Researcher: Which surface of the bacterial small ribosomal subunit protein uS8 does this nanobody cover?

Target: MSMSDPIADMLTRIRNASSAKHEKVLMPGSKVKENLAKILEKEGFIAGYRMSDAADRPGSVLEVTLKYSPTRQAAINGIQRVSKPGLRVYRRADAIPRVLGGLGVAVLSTSKGLMTDREARKAHMGGEVICYVW

Starting nanobody: EVQLLESGGGEVQPGGSLRLSCAASGFTISSTIMSWYRQAPGKQREWVSHIFSNGKIKYAESVKGRFTISRDNAKNTLYLQMSSLRAEDTAVYYCARYEASRPGQADVWGQGTLVTVKP

Predicted structure:
């Protein structure tokens, strides 16, 4: 199936797998998705990620290992695509939102790459608001 | 109309306990993210705790182990049980609502209830 928003597809796959209590989720890989997974791991929302070659087609597969508490509560409570191909969302450094008062994270695409809302504020950089995670 | 009303604040000695209540009207608290915040004099408002619609709970590090958030869905009321109180817990405490799918900013706030921990 053709993807008009590969990032939204990634976030939907993660949300669905987390709700179903799956251990891992697979998706077509890309550098942008890998960089987003790196942030999710660093912020404690996933247990890890891995890129590998697809078994029977060109390209790569991103595998995300989901994270749960000992009581099987998902580390991800929610994940939302913010900026979309049909409606981009940009914020200056002084207007970057705080997700749930700082408990959650906004991921921004900046001239220096993907980073969290906290990192972007410290660097005095604005950018495109890619998603919220909480 | 959507409203939140806090109560239960007061004066307490260090090491003491208080229970705050937040009565909600105009919406069902179990379908939202409910939160406690606090603001000390001259300071910015800071997050204390969330309870998510699915019952998951999170605390700020400064209150973990001392504060317990809960809700009574039948009474449509949010609670904050505070124990082992310290002088730095002195603040006006607010309850707040987030829509579960829009976590960027709380959209309903209460008027606040004052908690004073005497030195």
């Amino acid at each position: 199936m053709s993807m008009s928003d590969p990032i939204a597809d990634m976030l939907t796959r993660i949300r669905n797998a987390s709700s179903a209590k799956h251990e891992k989720v697979l998706m077509p890989g890309s550098k942008v998705k890998e960089n987003l997974a790196k942030i999710l791991e660093k912020e404690g929302f996933i247990a890890g990620y891995r890129m590998s070659d697809a078994a029977d087609r060109p390209g790569s597969v991103l595998e995300v290992t989901l994270k749960y508490s000992p009581t099987r509560q998902a580390a991800i409570n929610g994940i939302q695509r913010v900026s979309k191909p049909g409606l981009r969302v940009y914020r200056r450094a002084d207007a970057i939102p705080r997700v749930l008062g700082g408990l959650g994270v906004a991921v921004l695409s900046t001239s220096k790459g993907l980073m969290t809302d906290r990192e972007a504020r410290k660097a005095h950089m604005g950018g495109e608001v890619i998603c919220y995670v909480w | 109309e959507v409203q939140l009303l806090e109560s239960g604040g007061g004066e307490v000695q260090p090491g003491g306990s208080l229970r705050l209540s937040c009565a909600a009207s105009g919406f069902t608290i179990s379908s939202t993210i409910m939160s406690w915040y606090r603001q000390a004099p001259g300071k910015q408002r800071e997050w204390v705790s969330h309870i998510f619609s699915n019952g998951k709970i999170k605390y700020a590090e400064s209150v973990k182990g001392r504060f317990t958030i809960s809700r009574d869905n039948a009474k449509n009321t949010l609670y904050l049980q505070m124990s082992s109180l310290r002088a730095e817990d002195t603040a006006v405490y607010y309850c707040a609502r987030y829509e579960a799918s829009r976590p960027g900013q709380a959209d309903v706030w209460g008027q606040g209830t004052l908690v004073t921990v005497k030195p």

Modeller: It covers a loop rich in leucine and glycine, plus neighbouring strands bearing a tyrosine and a tryptophan. Structures and effects here come from predicting and rating the interface, not from measurement. Numbering is sequential along each chain, with no antibody scheme.

Researcher: Binder Tyr98, in CDR3, rests against target Leu100 and hydrogen-bonds to the backbone of target Gly101. Does Tyr98Trp do anything to binding at all?

Modeller: Yes, it weakens predicted binding. The variant has no reliable placement on the target. The larger ring may be unable to put a hydrogen-bond donor where tyrosine does.

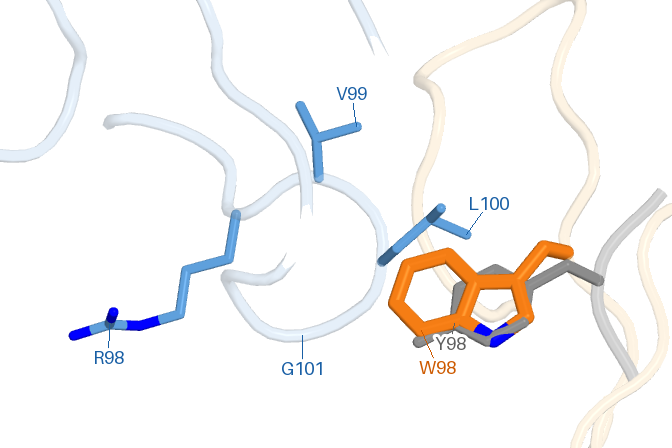
Tyr98Trp, with the old side chain gray, the new one orange, and target Arg98, Val99, Leu100 and Gly101 blue. Only one of the repeated predictions is pictured each time, with dashes for its possible hydrogen bonds; the text follows the consensus of the predictions, so the two can differ.

Researcher: Should Tyr98Leu, replacing the same ring and hydroxyl, be considered a downgrade from the starting design?

Modeller: Yes, a predicted downgrade, with an uncertain pose. Leucine is hydrophobic, but its side chain cannot hydrogen-bond to the target backbone, which may matter here.

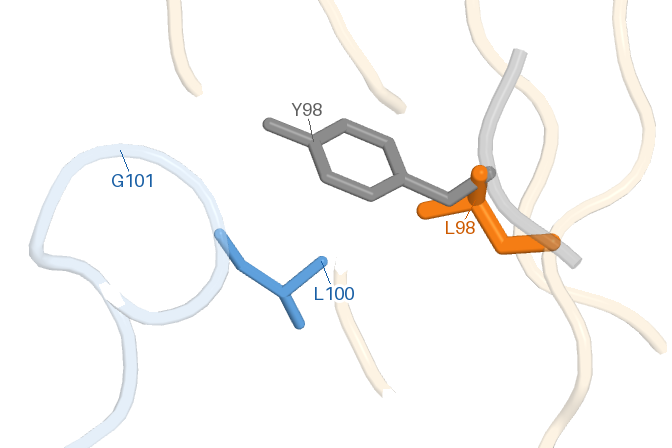
Tyr98Leu with target Leu100 and Gly101.

Researcher: Binder His50, in CDR2, touches target Leu100 and Leu103 and hydrogen-bonds to the backbone of that Leu100. Does His50Met help or hurt?

Modeller: It hurts in the prediction, and no dependable contacts emerge. Methionine could suit the leucines, but probably cannot replace histidine's hydrogen bond.

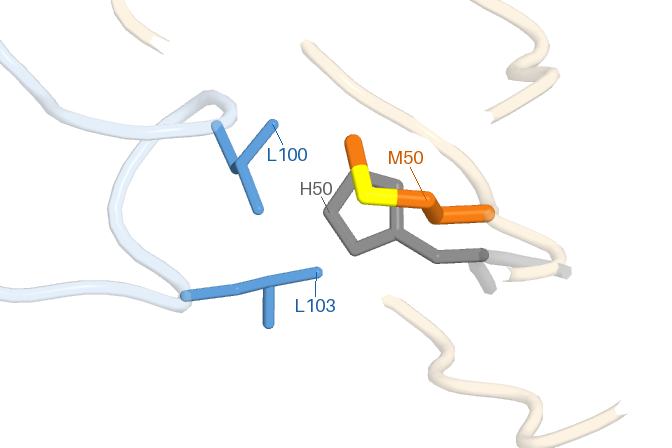
His50Met with target Leu100 and Leu103.

Researcher: Suppose Tyr98Thr replaces the binder tyrosine that meets target Leu100 and Gly101. What happens to binding?

Modeller: Predicted binding decreases, so the starting design remains the incumbent. The pose is unresolved. Threonine has a hydroxyl, but is probably too short to deliver it to the same spot.

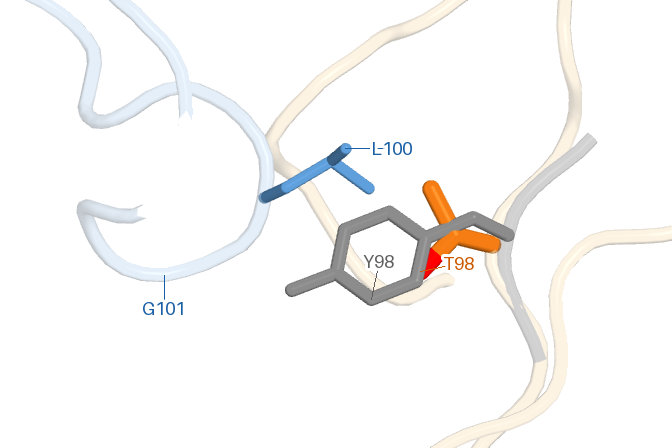
Tyr98Thr, laid onto the earlier design's pose, with target Leu100 and Gly101.

Researcher: Binder Ser101, in CDR3, only grazes target Gln80 and Trp134. Does Ser101Gly give better affinity than the incumbent has?

Modeller: Yes, better predicted affinity, and it becomes the incumbent. The glycine's backbone hydrogen-bonds to target Gln80. Added flexibility may help this version of CDR3 settle there.

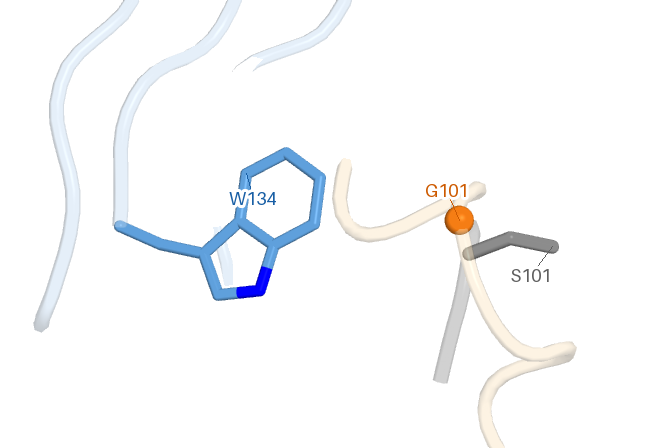
Ser101Gly with target Trp134.

Researcher: Next door, binder Ala100 has no consistent target contact. Does Ala100Pro affect binding at all?

Modeller: Yes, it strengthens predicted binding and is carried forward. The proline just brushes target Trp134, while binder Phe52 loses a contact with that residue. These contacts don't explain the gain; proline may restrict CDR3 to a useful shape.

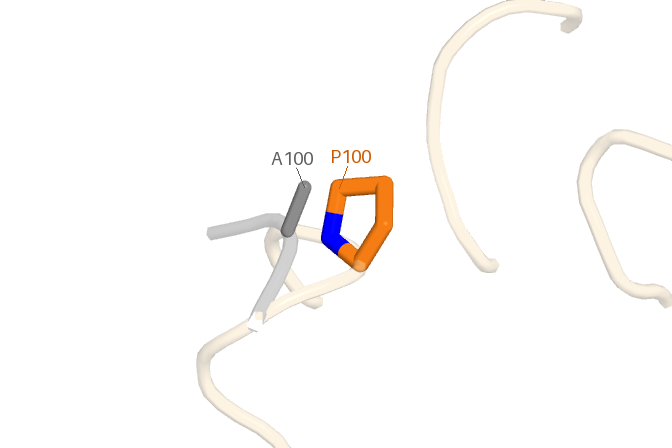
Ala100Pro, with no target residue close enough to draw.

Researcher: Binder Gly104, also in CDR3, lightly touches target Pro97 and Arg98. Is Gly104Glu a downgrade from the incumbent?

Modeller: No, a large predicted upgrade, and the new incumbent. Glutamate lies against target Pro97 and Tyr132, while binder Phe52 regains target Trp134 and leaves target Leu103. The side chain probably fills space that glycine leaves empty. Its charge might also suit nearby target Arg98, though no salt bridge is modelled.

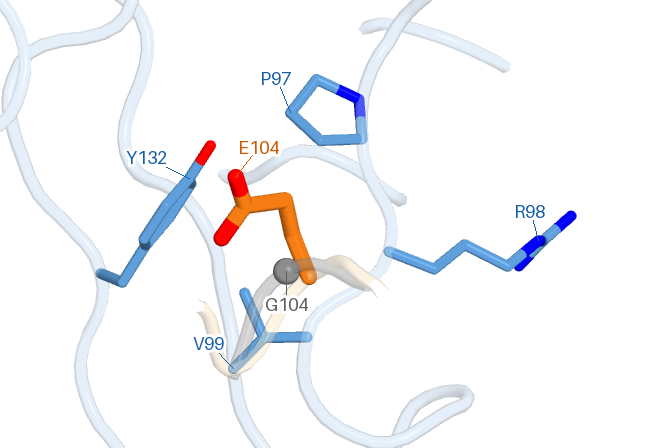
Gly104Glu with target Pro97, Arg98, Val99 and Tyr132.

Researcher: Binder Gly101 bonds to target Gln80 through its backbone. Does restoring serine with Gly101Ser help or hurt?

Modeller: Neither, by prediction, so glycine stays. Serine makes the same backbone bond; binder Phe52 recovers target Leu103, and binder Glu104 loses target Pro97. Glycine's earlier advantage seems to depend on the surrounding loop, which now carries Ala100Pro + Gly104Glu.

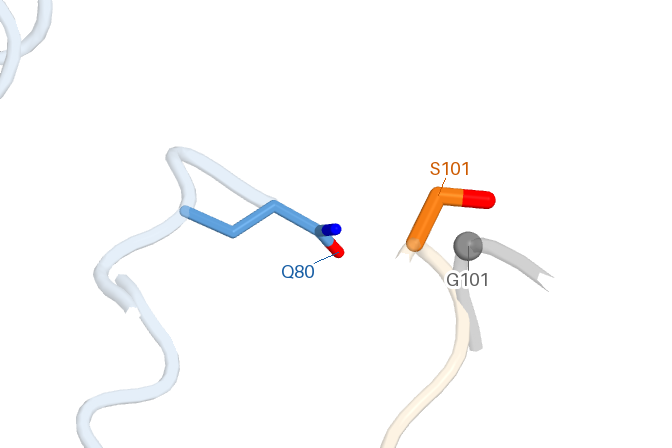
Gly101Ser with target Gln80.

Researcher: Binder Glu104 sits against target Pro97 and Tyr132. What happens to binding with Glu104Tyr?

Modeller: Predicted binding decreases sharply. Of those contacts, tyrosine keeps only Tyr132. Binder Phe52 leaves target Trp134, and hydrogen bonds disappear between binder Tyr98 and target Gly101, and between binder Gly101 and target Gln80. The bulky ring may displace CDR3.

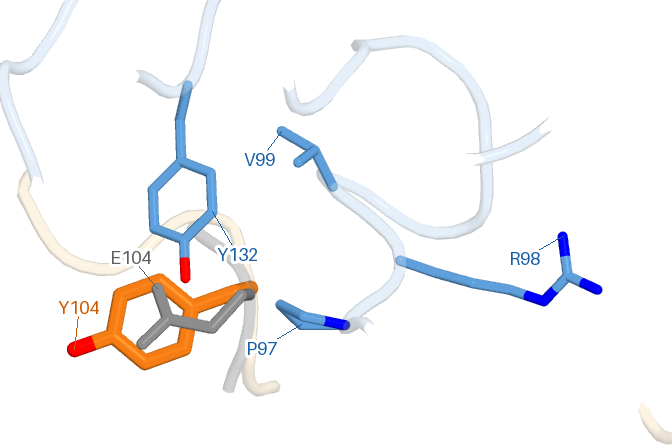
Glu104Tyr with target Pro97, Arg98, Val99 and Tyr132.

Researcher: Does Glu104Leu, at that same contact with target Pro97 and Tyr132, give better affinity than the incumbent has?

Modeller: No, far poorer predicted affinity, although leucine touches both and adds target Val99. Binder Phe52 trades target Trp134 for Leu103, and binder Lys56 gains a hydrogen bond to the backbone of target Ala75. Meanwhile binder Ile33 loses target Leu100, and binder Tyr37 loses its bond to the backbone of target Gly101. Extra local packing apparently cannot offset the lost charge or the shifts elsewhere.

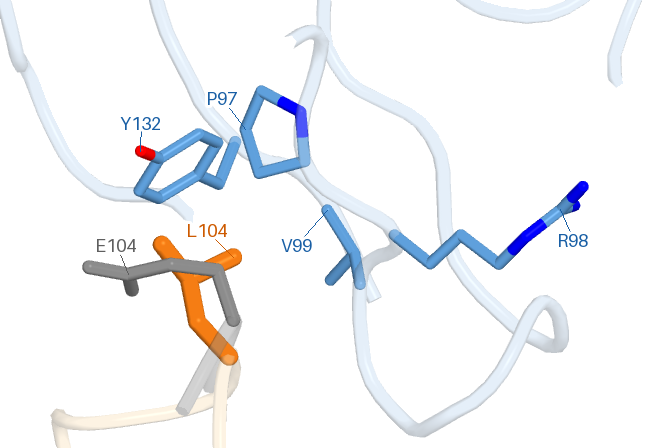
Glu104Leu with target Pro97, Arg98, Val99 and Tyr132.

Researcher: In the incumbent, Tyr98 still meets target Leu100 and bonds to the backbone of target Gly101. Does Tyr98Ala do anything to binding?

Modeller: Yes, it greatly weakens predicted binding, leaving no trustworthy pose. Taken with tryptophan, leucine and threonine, this suggests that the position needs both a ring and a well-placed hydroxyl.

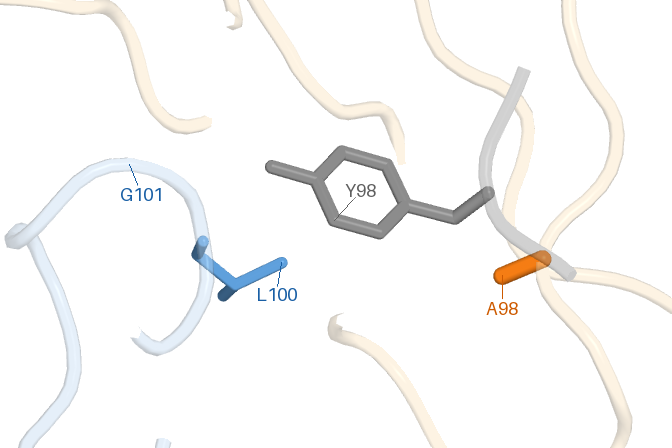
Tyr98Ala with target Leu100 and Gly101.

Researcher: Binder His50 still touches target Leu100 and Leu103, bonding to the former's backbone. Should His50Asp count as a downgrade?

Modeller: Yes, a large predicted downgrade, and the complex is poorly defined. Aspartate is shorter and would put a charge beside the leucines. Like methionine, it probably cannot combine histidine's packing and hydrogen bonding.

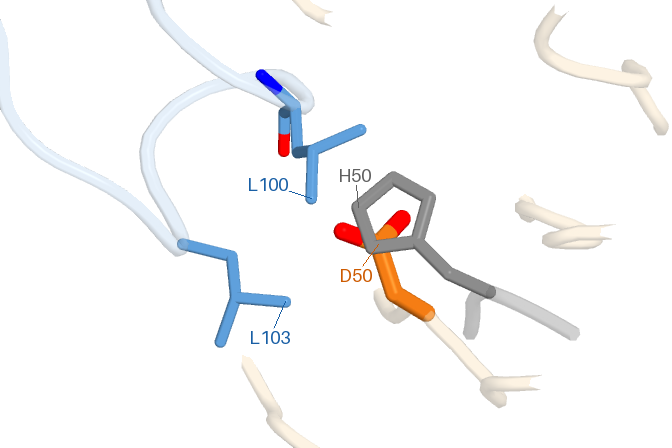
His50Asp with target Leu100 and Leu103.

Researcher: Binder Phe52, in CDR2, contacts target Asn77, Leu100 and Trp134. Does Phe52Met help or hurt?

Modeller: It hurts predicted binding badly. The placement is too uncertain to assign contacts, but a flexible chain may be a poor substitute for a flat ring spanning the target's loop and strands.

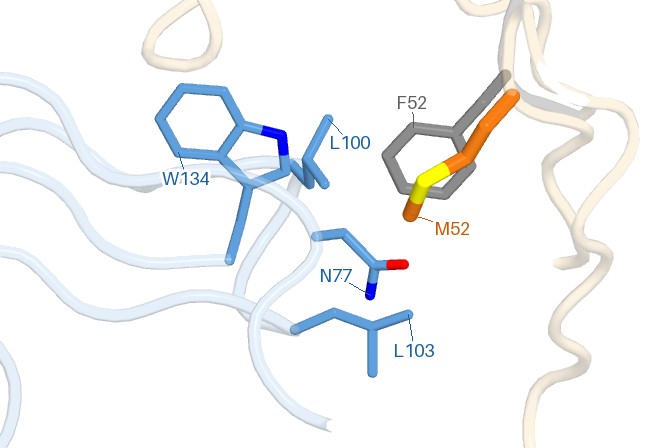
Phe52Met with target Asn77, Leu100, Leu103 and Trp134.

Researcher: What happens to binding if Glu104Phe replaces the binder glutamate lying against target Pro97 and Tyr132?

Modeller: Predicted binding drops steeply, with no convincing pose. As with tyrosine and leucine, a bulky, uncharged side chain seems unable to stand in for flexible, charged glutamate.

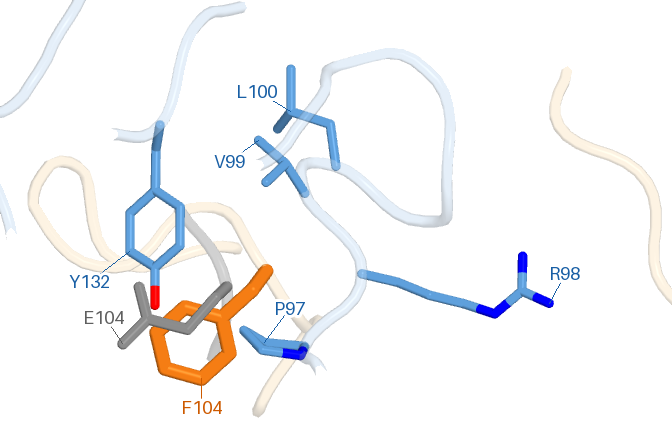
Glu104Phe with target Pro97, Arg98, Val99, Leu100 and Tyr132.

Researcher: Binder Ser53, in CDR2, makes no lasting target contact. Does Ser53Thr improve on the incumbent's affinity?

Modeller: No, predicted affinity is about equal, so serine stays. Threonine finds no regular partner on the target either, which probably explains why its extra methyl matters little.

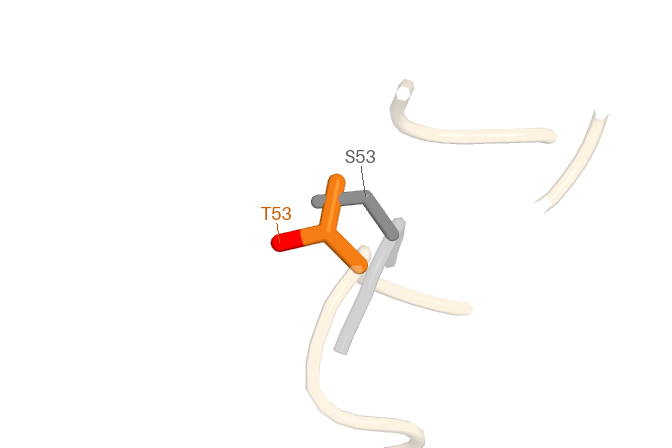
Ser53Thr, with no target residue near enough to show.

Researcher: Which variant ranks best overall?

Modeller: Ala100Pro + Ser101Gly + Gly104Glu, which ranks far above the start and has a confidently predicted interface.

Its sequence is: EVQLLESGGGEVQPGGSLRLSCAASGFTISSTIMSWYRQAPGKQREWVSHIFSNGKIKYAESVKGRFTISRDNAKNTLYLQMSSLRAEDTAVYYCARYEPGRPEQADVWGQGTLVTVKP

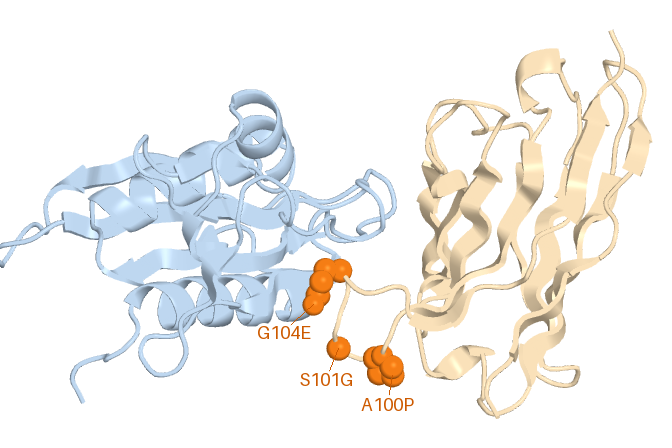
The whole final complex, with the target pale blue, the binder pale orange and the side chains that differ from the start as orange spheres.

Researcher: What does this target want from a binder?

Modeller: The predictions favor surrounding the target loop's leucines while hydrogen-bonding to its backbone. Binder His50 and Tyr98 each combine a ring for packing with a polar group for bonding, and binder Phe52 supplies an aromatic face across target Asn77, Leu100 and Trp134. Binder Pro103 nestles against target Val99, Leu100, Tyr132 and Trp134, pairing backbones with that Leu100. Binder Ile33 in CDR1 and framework residues Tyr37 and Trp47, with Lys58 in CDR2, complete the site, though no variant tests them or Pro103.

In the binder's CDR3, the predictions favor glutamate at 104 against target Pro97 and Tyr132, proline at 100 and, with those present, either glycine or serine at 101. They disfavor bulky, uncharged residues at binder position 104, methionine in place of the ring at 52, and substitutions at 50 or 98 that give up the combination of packing and a well-placed hydrogen bond.